# Designing a minibinder against a SleB domain-containing protein

The target is a cell wall hydrolase SleB domain-containing protein from Acetobacteraceae, and the binder is a 73-residue miniprotein.

Target sequence: MIPASWMSDPVQVGARTAWGEARGEGSNGMAAVLCVGRNRAIRPAWWGHDLCSVFLHPWQFSCWNAADVNLPKLLTVTDMDAQFREATALAQALVGGHLTDMTKGADHYYDTRSPRPAWASSQFYCCTIGHHAFYRVGPFGEG

Starting design: MTPEEVARFREVFRRYLLKYNPHNAGIADAMTDEELEILYESLREVRPDFSIEETAEFFARFGPLPGPDPLNR

The predicted pose of the binder on its target:
């Protein structure tokens, strides 16, 4: 169960999203996920209007899905975990305005070990970091 | 949304997922009614003119898909 206090805590939600989505992709991978969240939040649309609503939007960041094996882990991880300490520092940098966007404005990504999604057109491609390929699709496919 | 509208949205979303992103069509059945309502209503803020069918097609094309199995984390 997501604590009610997290719904207004972008560092808390951001850190757990980055850790849950990308702890295996290194510091740059976690930072890129955070940047996607911010890129959505600064261009509000169906995907949310602030960092918390963006990261917690149903089925957008899959680590929050009820059946995802990472969900119990991300709900309980603490600062005893070195990767979570790093995710927290990156989320703090994001919220503080000190995290440079290395994704070139991406608002979507997928794990390249899975089938390519319909929205992942080459015209939208931004970069690949670890196993995640990043795209700026736009809220309606307009780039 | 009424329960009938949620069921319609799920059915049409499944059909459009099979068309556009068939490897992830299971998303339509895995989402709860509450999750589907939130998803549906999120687009209505900006496109209140969309039908249930148009909304379902939109998310089947442009919604992020779950990545590979969570074991890749």

In the starting design, binder Ile27, Ala30, Met31, Glu35 and Ile38 gather around the target's Pro58–Trp59 loop. Binder helices 3 and 4 cover target Trp46 and Phe140, while the binder's tail reaches target Glu21 and Asp111.

All structures and effects come from comparing computed predictions, and none is measured. Every substitution is in the binder, and each mutant is built on and compared with the template, the best design so far.

## Phe58Trp and Phe62Tyr

Problem: Is this mutant predicted to outperform the template at binding?

Solution: No, it underperforms. In helix 4, Trp58 keeps its hold on target Trp46 and Phe140 and adds Pro139. Tyr62, however, loses the phenylalanine's packing on target Val137 and Gly141 and its backbone hydrogen bond to His108. The added hydroxyl may fit poorly, though neither substitution is tested alone.

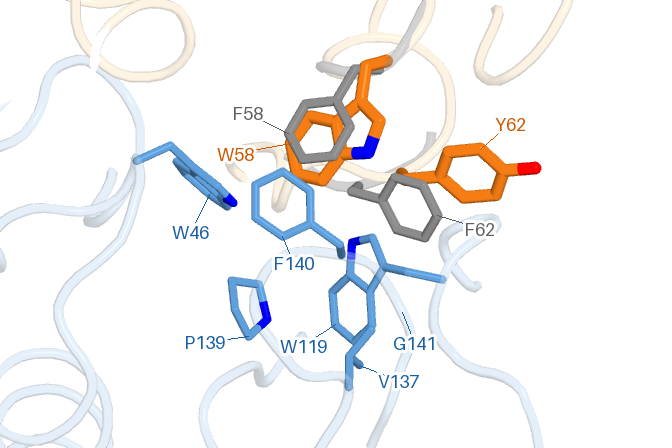
Phe58Trp and Phe62Tyr with target Trp46, Trp119, Val137 and Pro139–Gly141; old side chains are gray, new ones orange and target residues blue. Only one of the repeated predictions is pictured each time, with dashes for its possible hydrogen bonds; the text counts only contacts that most of the models share.

## Glu45Asn, Gly63Trp and Pro68Tyr

Problem: Do these substitutions favour or disfavour complex formation in the prediction?

Solution: They disfavour it. Trp63 reaches target Trp59 and Trp119, position 68 trades target Asp111 for Ser62, and Asn45 makes no lasting contact. The binder shifts, and its Phe62 loses the hydrogen bond to target His108. The bulky loop residues may be hard to accommodate.

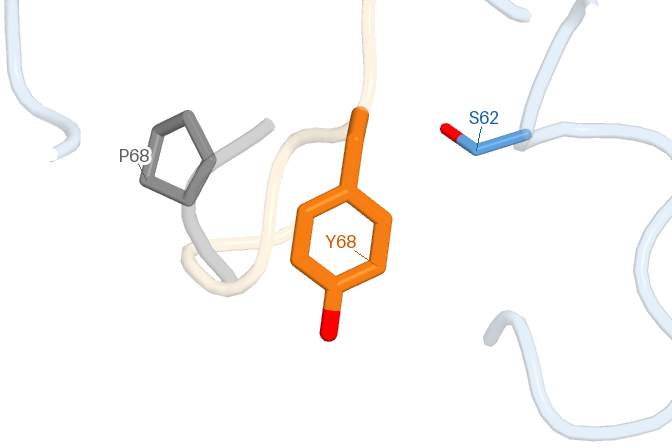
Pro68Tyr with target Ser62, the old binder overlaid on the new pose.

## Glu35Leu and Arg61Val

Problem: Is this pair predicted to do anything to binding?

Solution: Yes, it weakens it greatly. Leu35 in helix 3 still rests on target Pro58 but cannot accept the glutamate's hydrogen bond from Trp59, a plausible cause. Position 61 only grazes the target either way. Binder Asn21 and Pro68 also lose contacts.

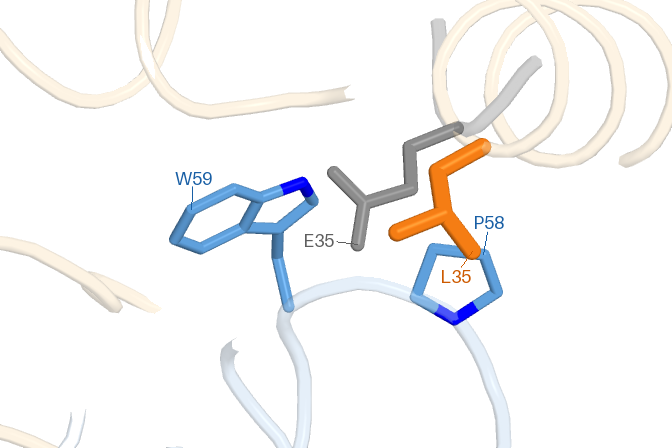
Glu35Leu with target Pro58 and Trp59.

## Leu39Ile and Pro64Gly

Problem: Is the predicted effect beneficial, detrimental or neutral?

Solution: Beneficial, and this mutant becomes the template. Leu39 in helix 3 only brushes target His57, whereas Ile39 packs against His57 and Pro58. Gly64, like the proline, touches the target lightly. Better packing, a freer loop or both could explain the gain.

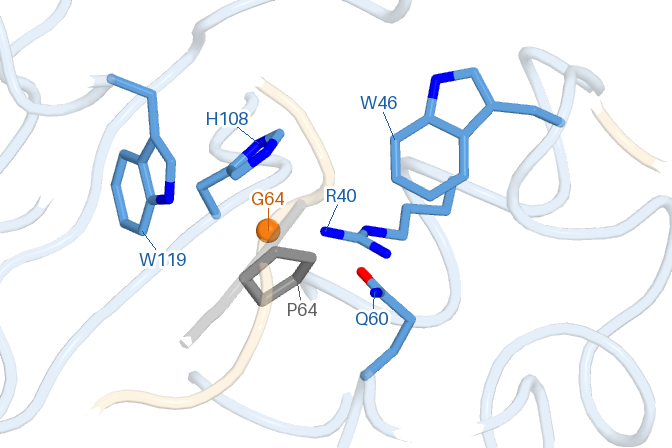
Pro64Gly with target Arg40, Trp46, Gln60, His108 and Trp119.

## Met31Phe, Ile38Gln and Arg73Lys

Problem: Do these substitutions reduce predicted binding?

Solution: Yes, sharply. Phe31 stays on target Trp59 and Gln38 on Pro58, and terminal Lys73 even gains a salt bridge to target Glu21. Binder Asn21 loses its hydrogen bond to target Ala118. The contacts hardly explain so large a drop, but a rigid ring or polar amide may suit the Pro58–Trp59 surface poorly.

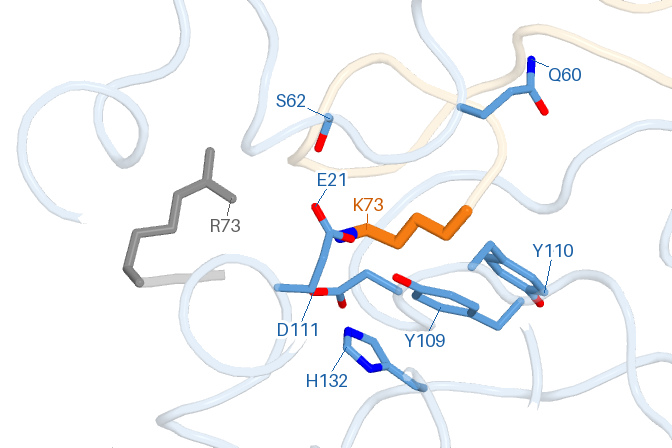
Arg73Lys with target Glu21, Tyr109 and Tyr110, the old binder overlaid on the new pose.

## Asn21Asp

Problem: Is this mutant expected to bind better than the template?

Solution: No, they perform alike. In this loop, aspartate loses the asparagine's hydrogen bond to the backbone of target Ala118 and finds no stable replacement. That bond therefore seems dispensable, and its loss is unlikely to explain the earlier drops.

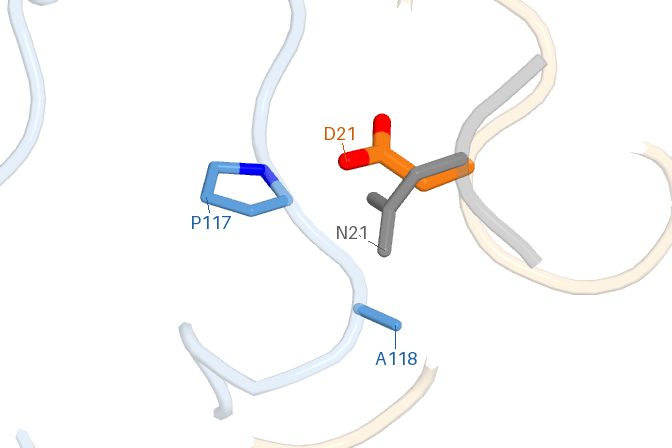
Asn21Asp with target Pro117 and Ala118.

## Arg47Gln, Phe58Leu and Leu65Glu

Problem: Is modelled complex formation favoured or disfavoured?

Solution: Neither, so the template stays. Gln47 and Leu58 both remain on target Phe140, although Leu58 gives up Trp46. Glu65 exchanges packing on target Trp59 for hydrogen bonds to its backbone and to Ser62, but approaches the like-charged target Glu21. Gains and losses may cancel.

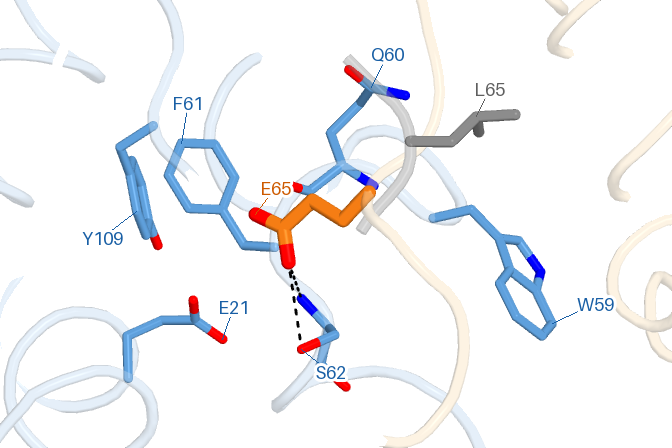
Leu65Glu with target Glu21, Trp59 and Ser62.

## Met31Phe and Arg73Met

Problem: Does this pair affect predicted binding at all?

Solution: Yes, it weakens it greatly. Met73 loses even the arginine's faint contacts. Phe31 lies on target Trp59, but the pose moves, and Trp59 loses both packing from binder Ala30 and the hydrogen bond to binder Glu35. Both Phe31 mutants fare badly, which suggests that flexible methionine fits better, although both also replace Arg73.

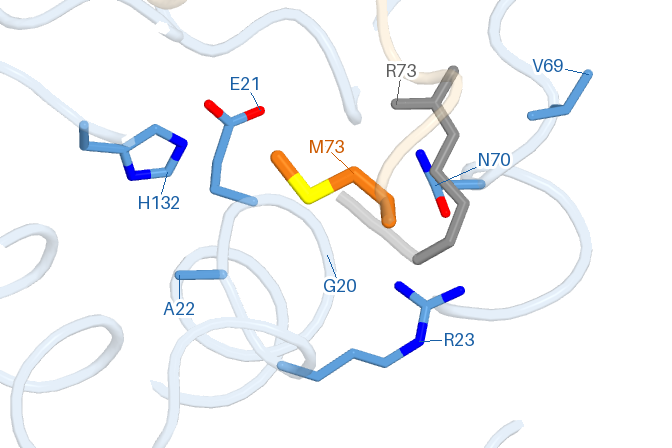
Arg73Met with target Glu21, Arg23 and Asn70.

## Met31Glu and Glu45Thr

Problem: Which label fits the prediction: beneficial, detrimental or neutral?

Solution: Strongly detrimental. The mutant cannot be placed reliably on the target, so its contacts are unknown. In the template, Met31 lies against target Trp59 and Glu45 has no regular partner. A charge replacing hydrophobic packing is the likelier cause.

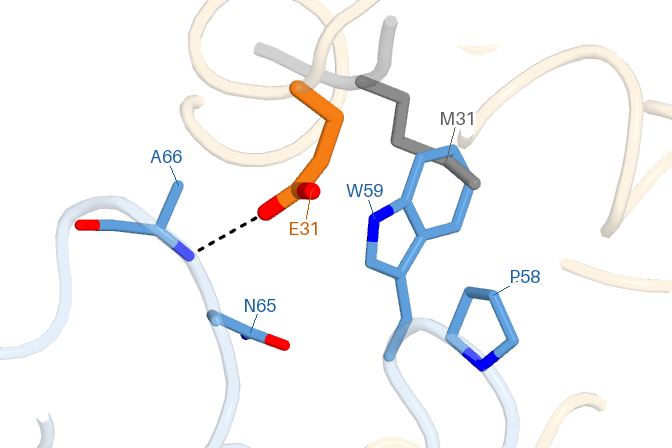
Met31Glu with target Pro58, Trp59, Asn65 and Ala66.

## Glu35Tyr and Gly64Thr

Problem: Is this pair predicted to reduce binding?

Solution: Yes, by a wide margin. Tyr35 packs on target Pro58 and Trp59 but lacks the glutamate's hydrogen bond. Thr64 adds hydrogen bonds to target Arg40 and Gln60, yet the mutant still falls. As with Glu35Leu, the missing bond to Trp59 is a reasonable suspect.

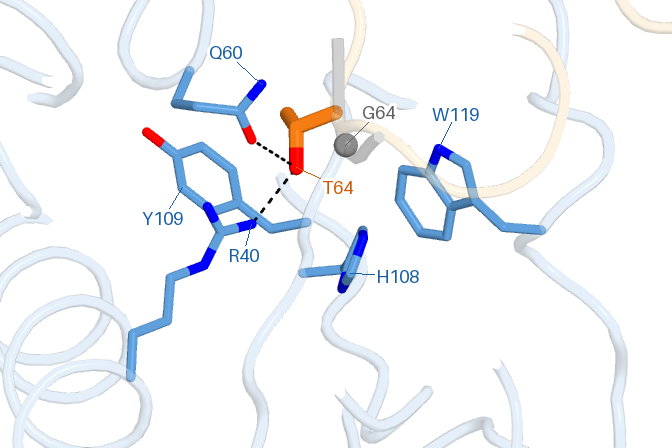
Gly64Thr with target Arg40, Gln60 and His108.

## Glu45Asn and Leu65Glu

Problem: Does this mutant outperform the template in predicted binding?

Solution: No, it underperforms. Glu65 swaps packing on target Trp59 for hydrogen bonds to the Trp59 and Tyr109 backbones. The pose shifts, and binder Gly63 loses its bond to target Gln60. Position 45 stays out of steady contact. Since Glu65 also appears in a neutral mutant, the cause is unclear.

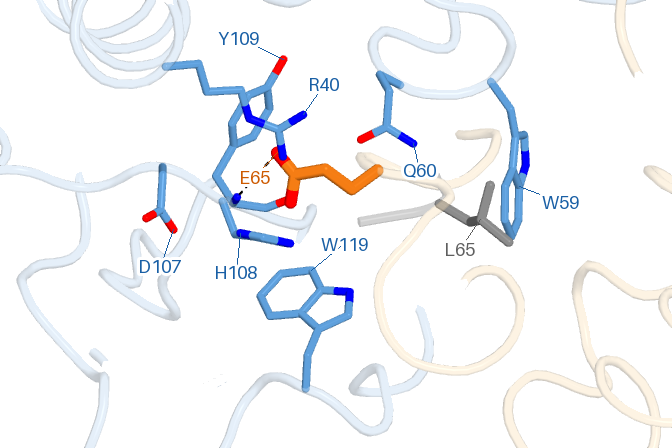
Leu65Glu with target Trp59, Tyr109 and Trp119.

## Ile27Val

Problem: Is this substitution predicted to favour or disfavour the complex?

Solution: Neither, and the template is kept. Valine in helix 2 packs on target Trp59 as isoleucine does, so the extra methylene appears unnecessary.

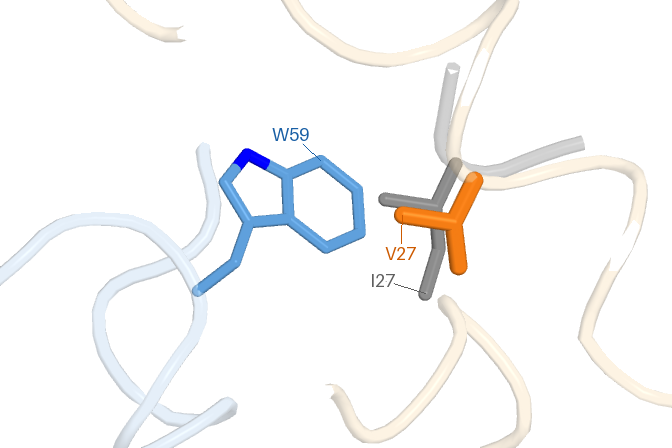
Ile27Val with target Trp59.

## Asp49Gly

Problem: Does this substitution do anything to predicted binding?

Solution: Not really, it is neutral. Neither residue at this loop position holds a contact with the target, so removing the carboxylate probably leaves the interface undisturbed.

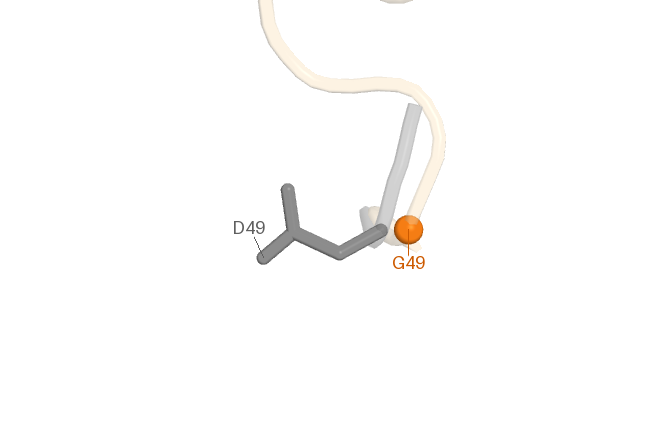
Asp49Gly, with no target residue near enough to draw.

## Phe50Leu, Pro66Arg and Leu71Ala

Problem: Are these substitutions predicted to be beneficial, detrimental or neutral?

Solution: Beneficial, and all three enter the template. Pro66 packs on target Trp59 and Ser62, whereas the long, positive Arg66 forms a salt bridge with target Glu21, lies against Tyr109 and hydrogen-bonds to several backbone groups. Ala71 gains packing and a backbone hydrogen bond with target Arg113, which leucine only skims. Position 50 remains off the interface. The tail's new contacts probably help, but individual shares are unknown.

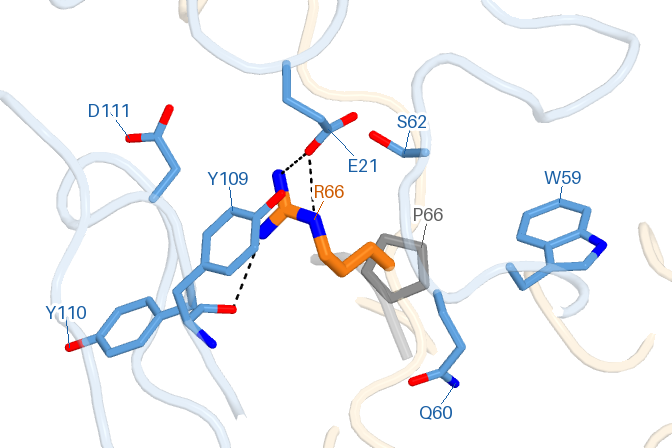
Pro66Arg with target Glu21, Trp59, Ser62 and Tyr109.

## Leu43Ile, Val46Ala and Arg66Gln

Problem: Do these substitutions lower predicted affinity?

Solution: No, it holds, and the template is unchanged. In helix 3, Ile43 stays on target Trp46 and Ala46 on target Phe140. Gln66 loses the salt bridge but hydrogen-bonds to the backbones of target Tyr109 and Asp111. Either the charge is dispensable or another change offsets its loss.

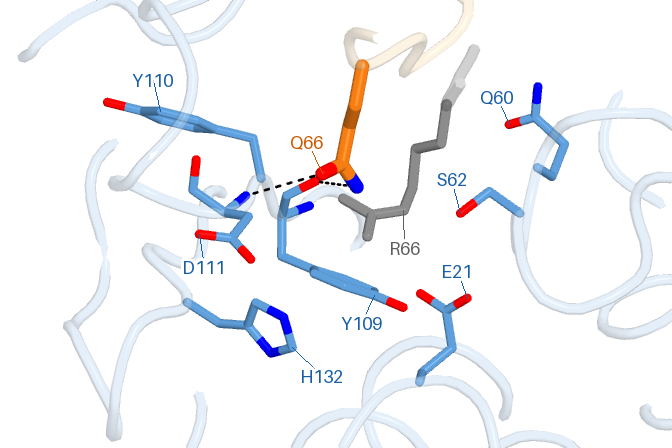
Arg66Gln with target Glu21, Tyr109, Tyr110 and Asp111.

## Asp69Glu

Problem: Is this mutant predicted to bind better than the template?

Solution: No, they perform alike. Asp69 in the tail packs against the like-charged target Asp111. Glutamate loses that packing and lies near both Asp111 and target Glu21, so any repulsion presumably persists.

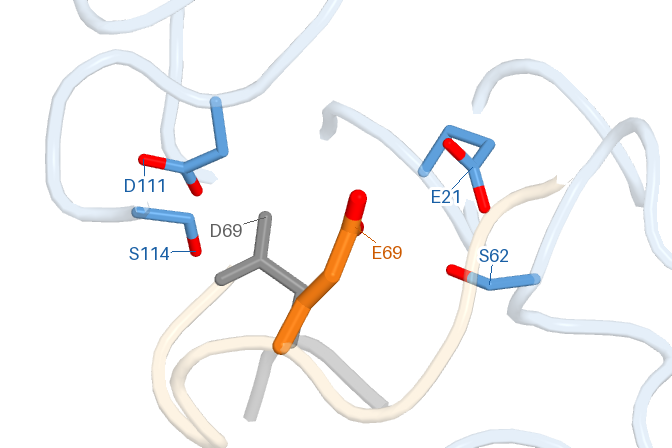
Asp69Glu with target Glu21, Ser62, Asp111 and Ser114.

## Leu43Ile

Problem: Does this substitution favour or disfavour the modelled complex?

Solution: It favours it, and the mutant becomes the template. Both isomers pack on target Trp46, but binder Val46 now reaches target Ala45 and binder Phe58 reaches Pro139, while a few contacts elsewhere lapse. The branching of isoleucine may seat helices 3 and 4 better. In the earlier neutral mutant, Val46Ala or Arg66Gln may have masked this gain.

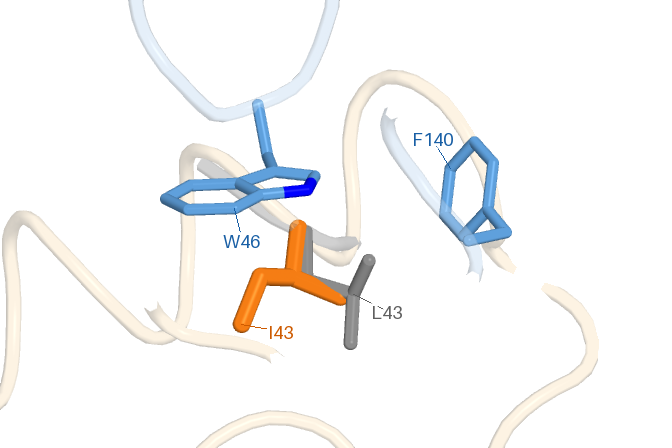
Leu43Ile with target Trp46 and Phe140.

## Ile27Val

Problem: On this template, does the substitution alter predicted binding?

Solution: Not really, and Ile27 stays. Valine again preserves the packing on target Trp59. Binder Asn21 regains contact with target Pro117 and Ala118, with no clear benefit.

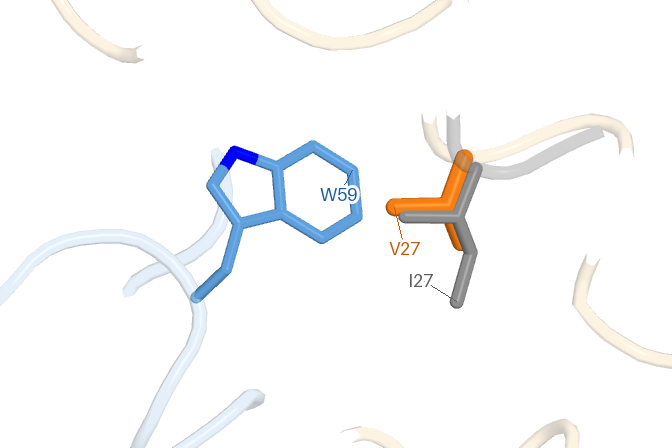
Ile27Val with target Trp59.

## The resulting design

The best design carries Leu39Ile, Leu43Ile, Phe50Leu, Pro64Gly, Pro66Arg and Leu71Ala. It is predicted to bind far better than the starting design, with a confidently modelled interface.

Final sequence: MTPEEVARFREVFRRYLLKYNPHNAGIADAMTDEELEIIYESIREVRPDLSIEETAEFFARFGGLRGPDPANR

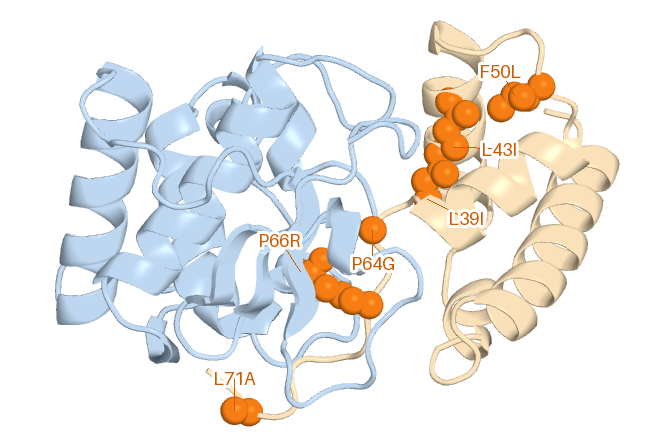
The final complex, with the target pale blue, the binder pale orange and side chains that differ from the start as orange spheres.

## What this target wants

At target Pro58 and Trp59, the predictions favour aliphatic packing from binder Met31, Ile38, Ile39 and either isoleucine or valine at 27, with Glu35 hydrogen-bonding to Trp59. Every mutant replacing Met31 or Glu35 falls steeply, although each also carries other substitutions.

Around target Trp46 and Phe140, they favour a hydrophobic face built from binder Ile43, Val46, Phe58, Phe59 and Phe62, with Ser42 bonding to the Trp46 backbone. Ile43 is the only gain shown by a single substitution.

Along the tail, the favoured design has glycines at 63 and 64, a small residue at 71, and a long polar side chain at 66, with arginine reaching target Glu21 and Tyr109. Asp21 and Gly49 are tolerated in the binder.

The predictions argue against a ring or a negative charge at 31, losing the carboxylate at 35, and larger aromatics at 62, 63 and 68. Replacing Glu45 or Arg73 also accompanies losses, for reasons the contacts leave open. These warnings all rest on combined substitutions, and they show that extra contacts alone do not ensure better predicted binding.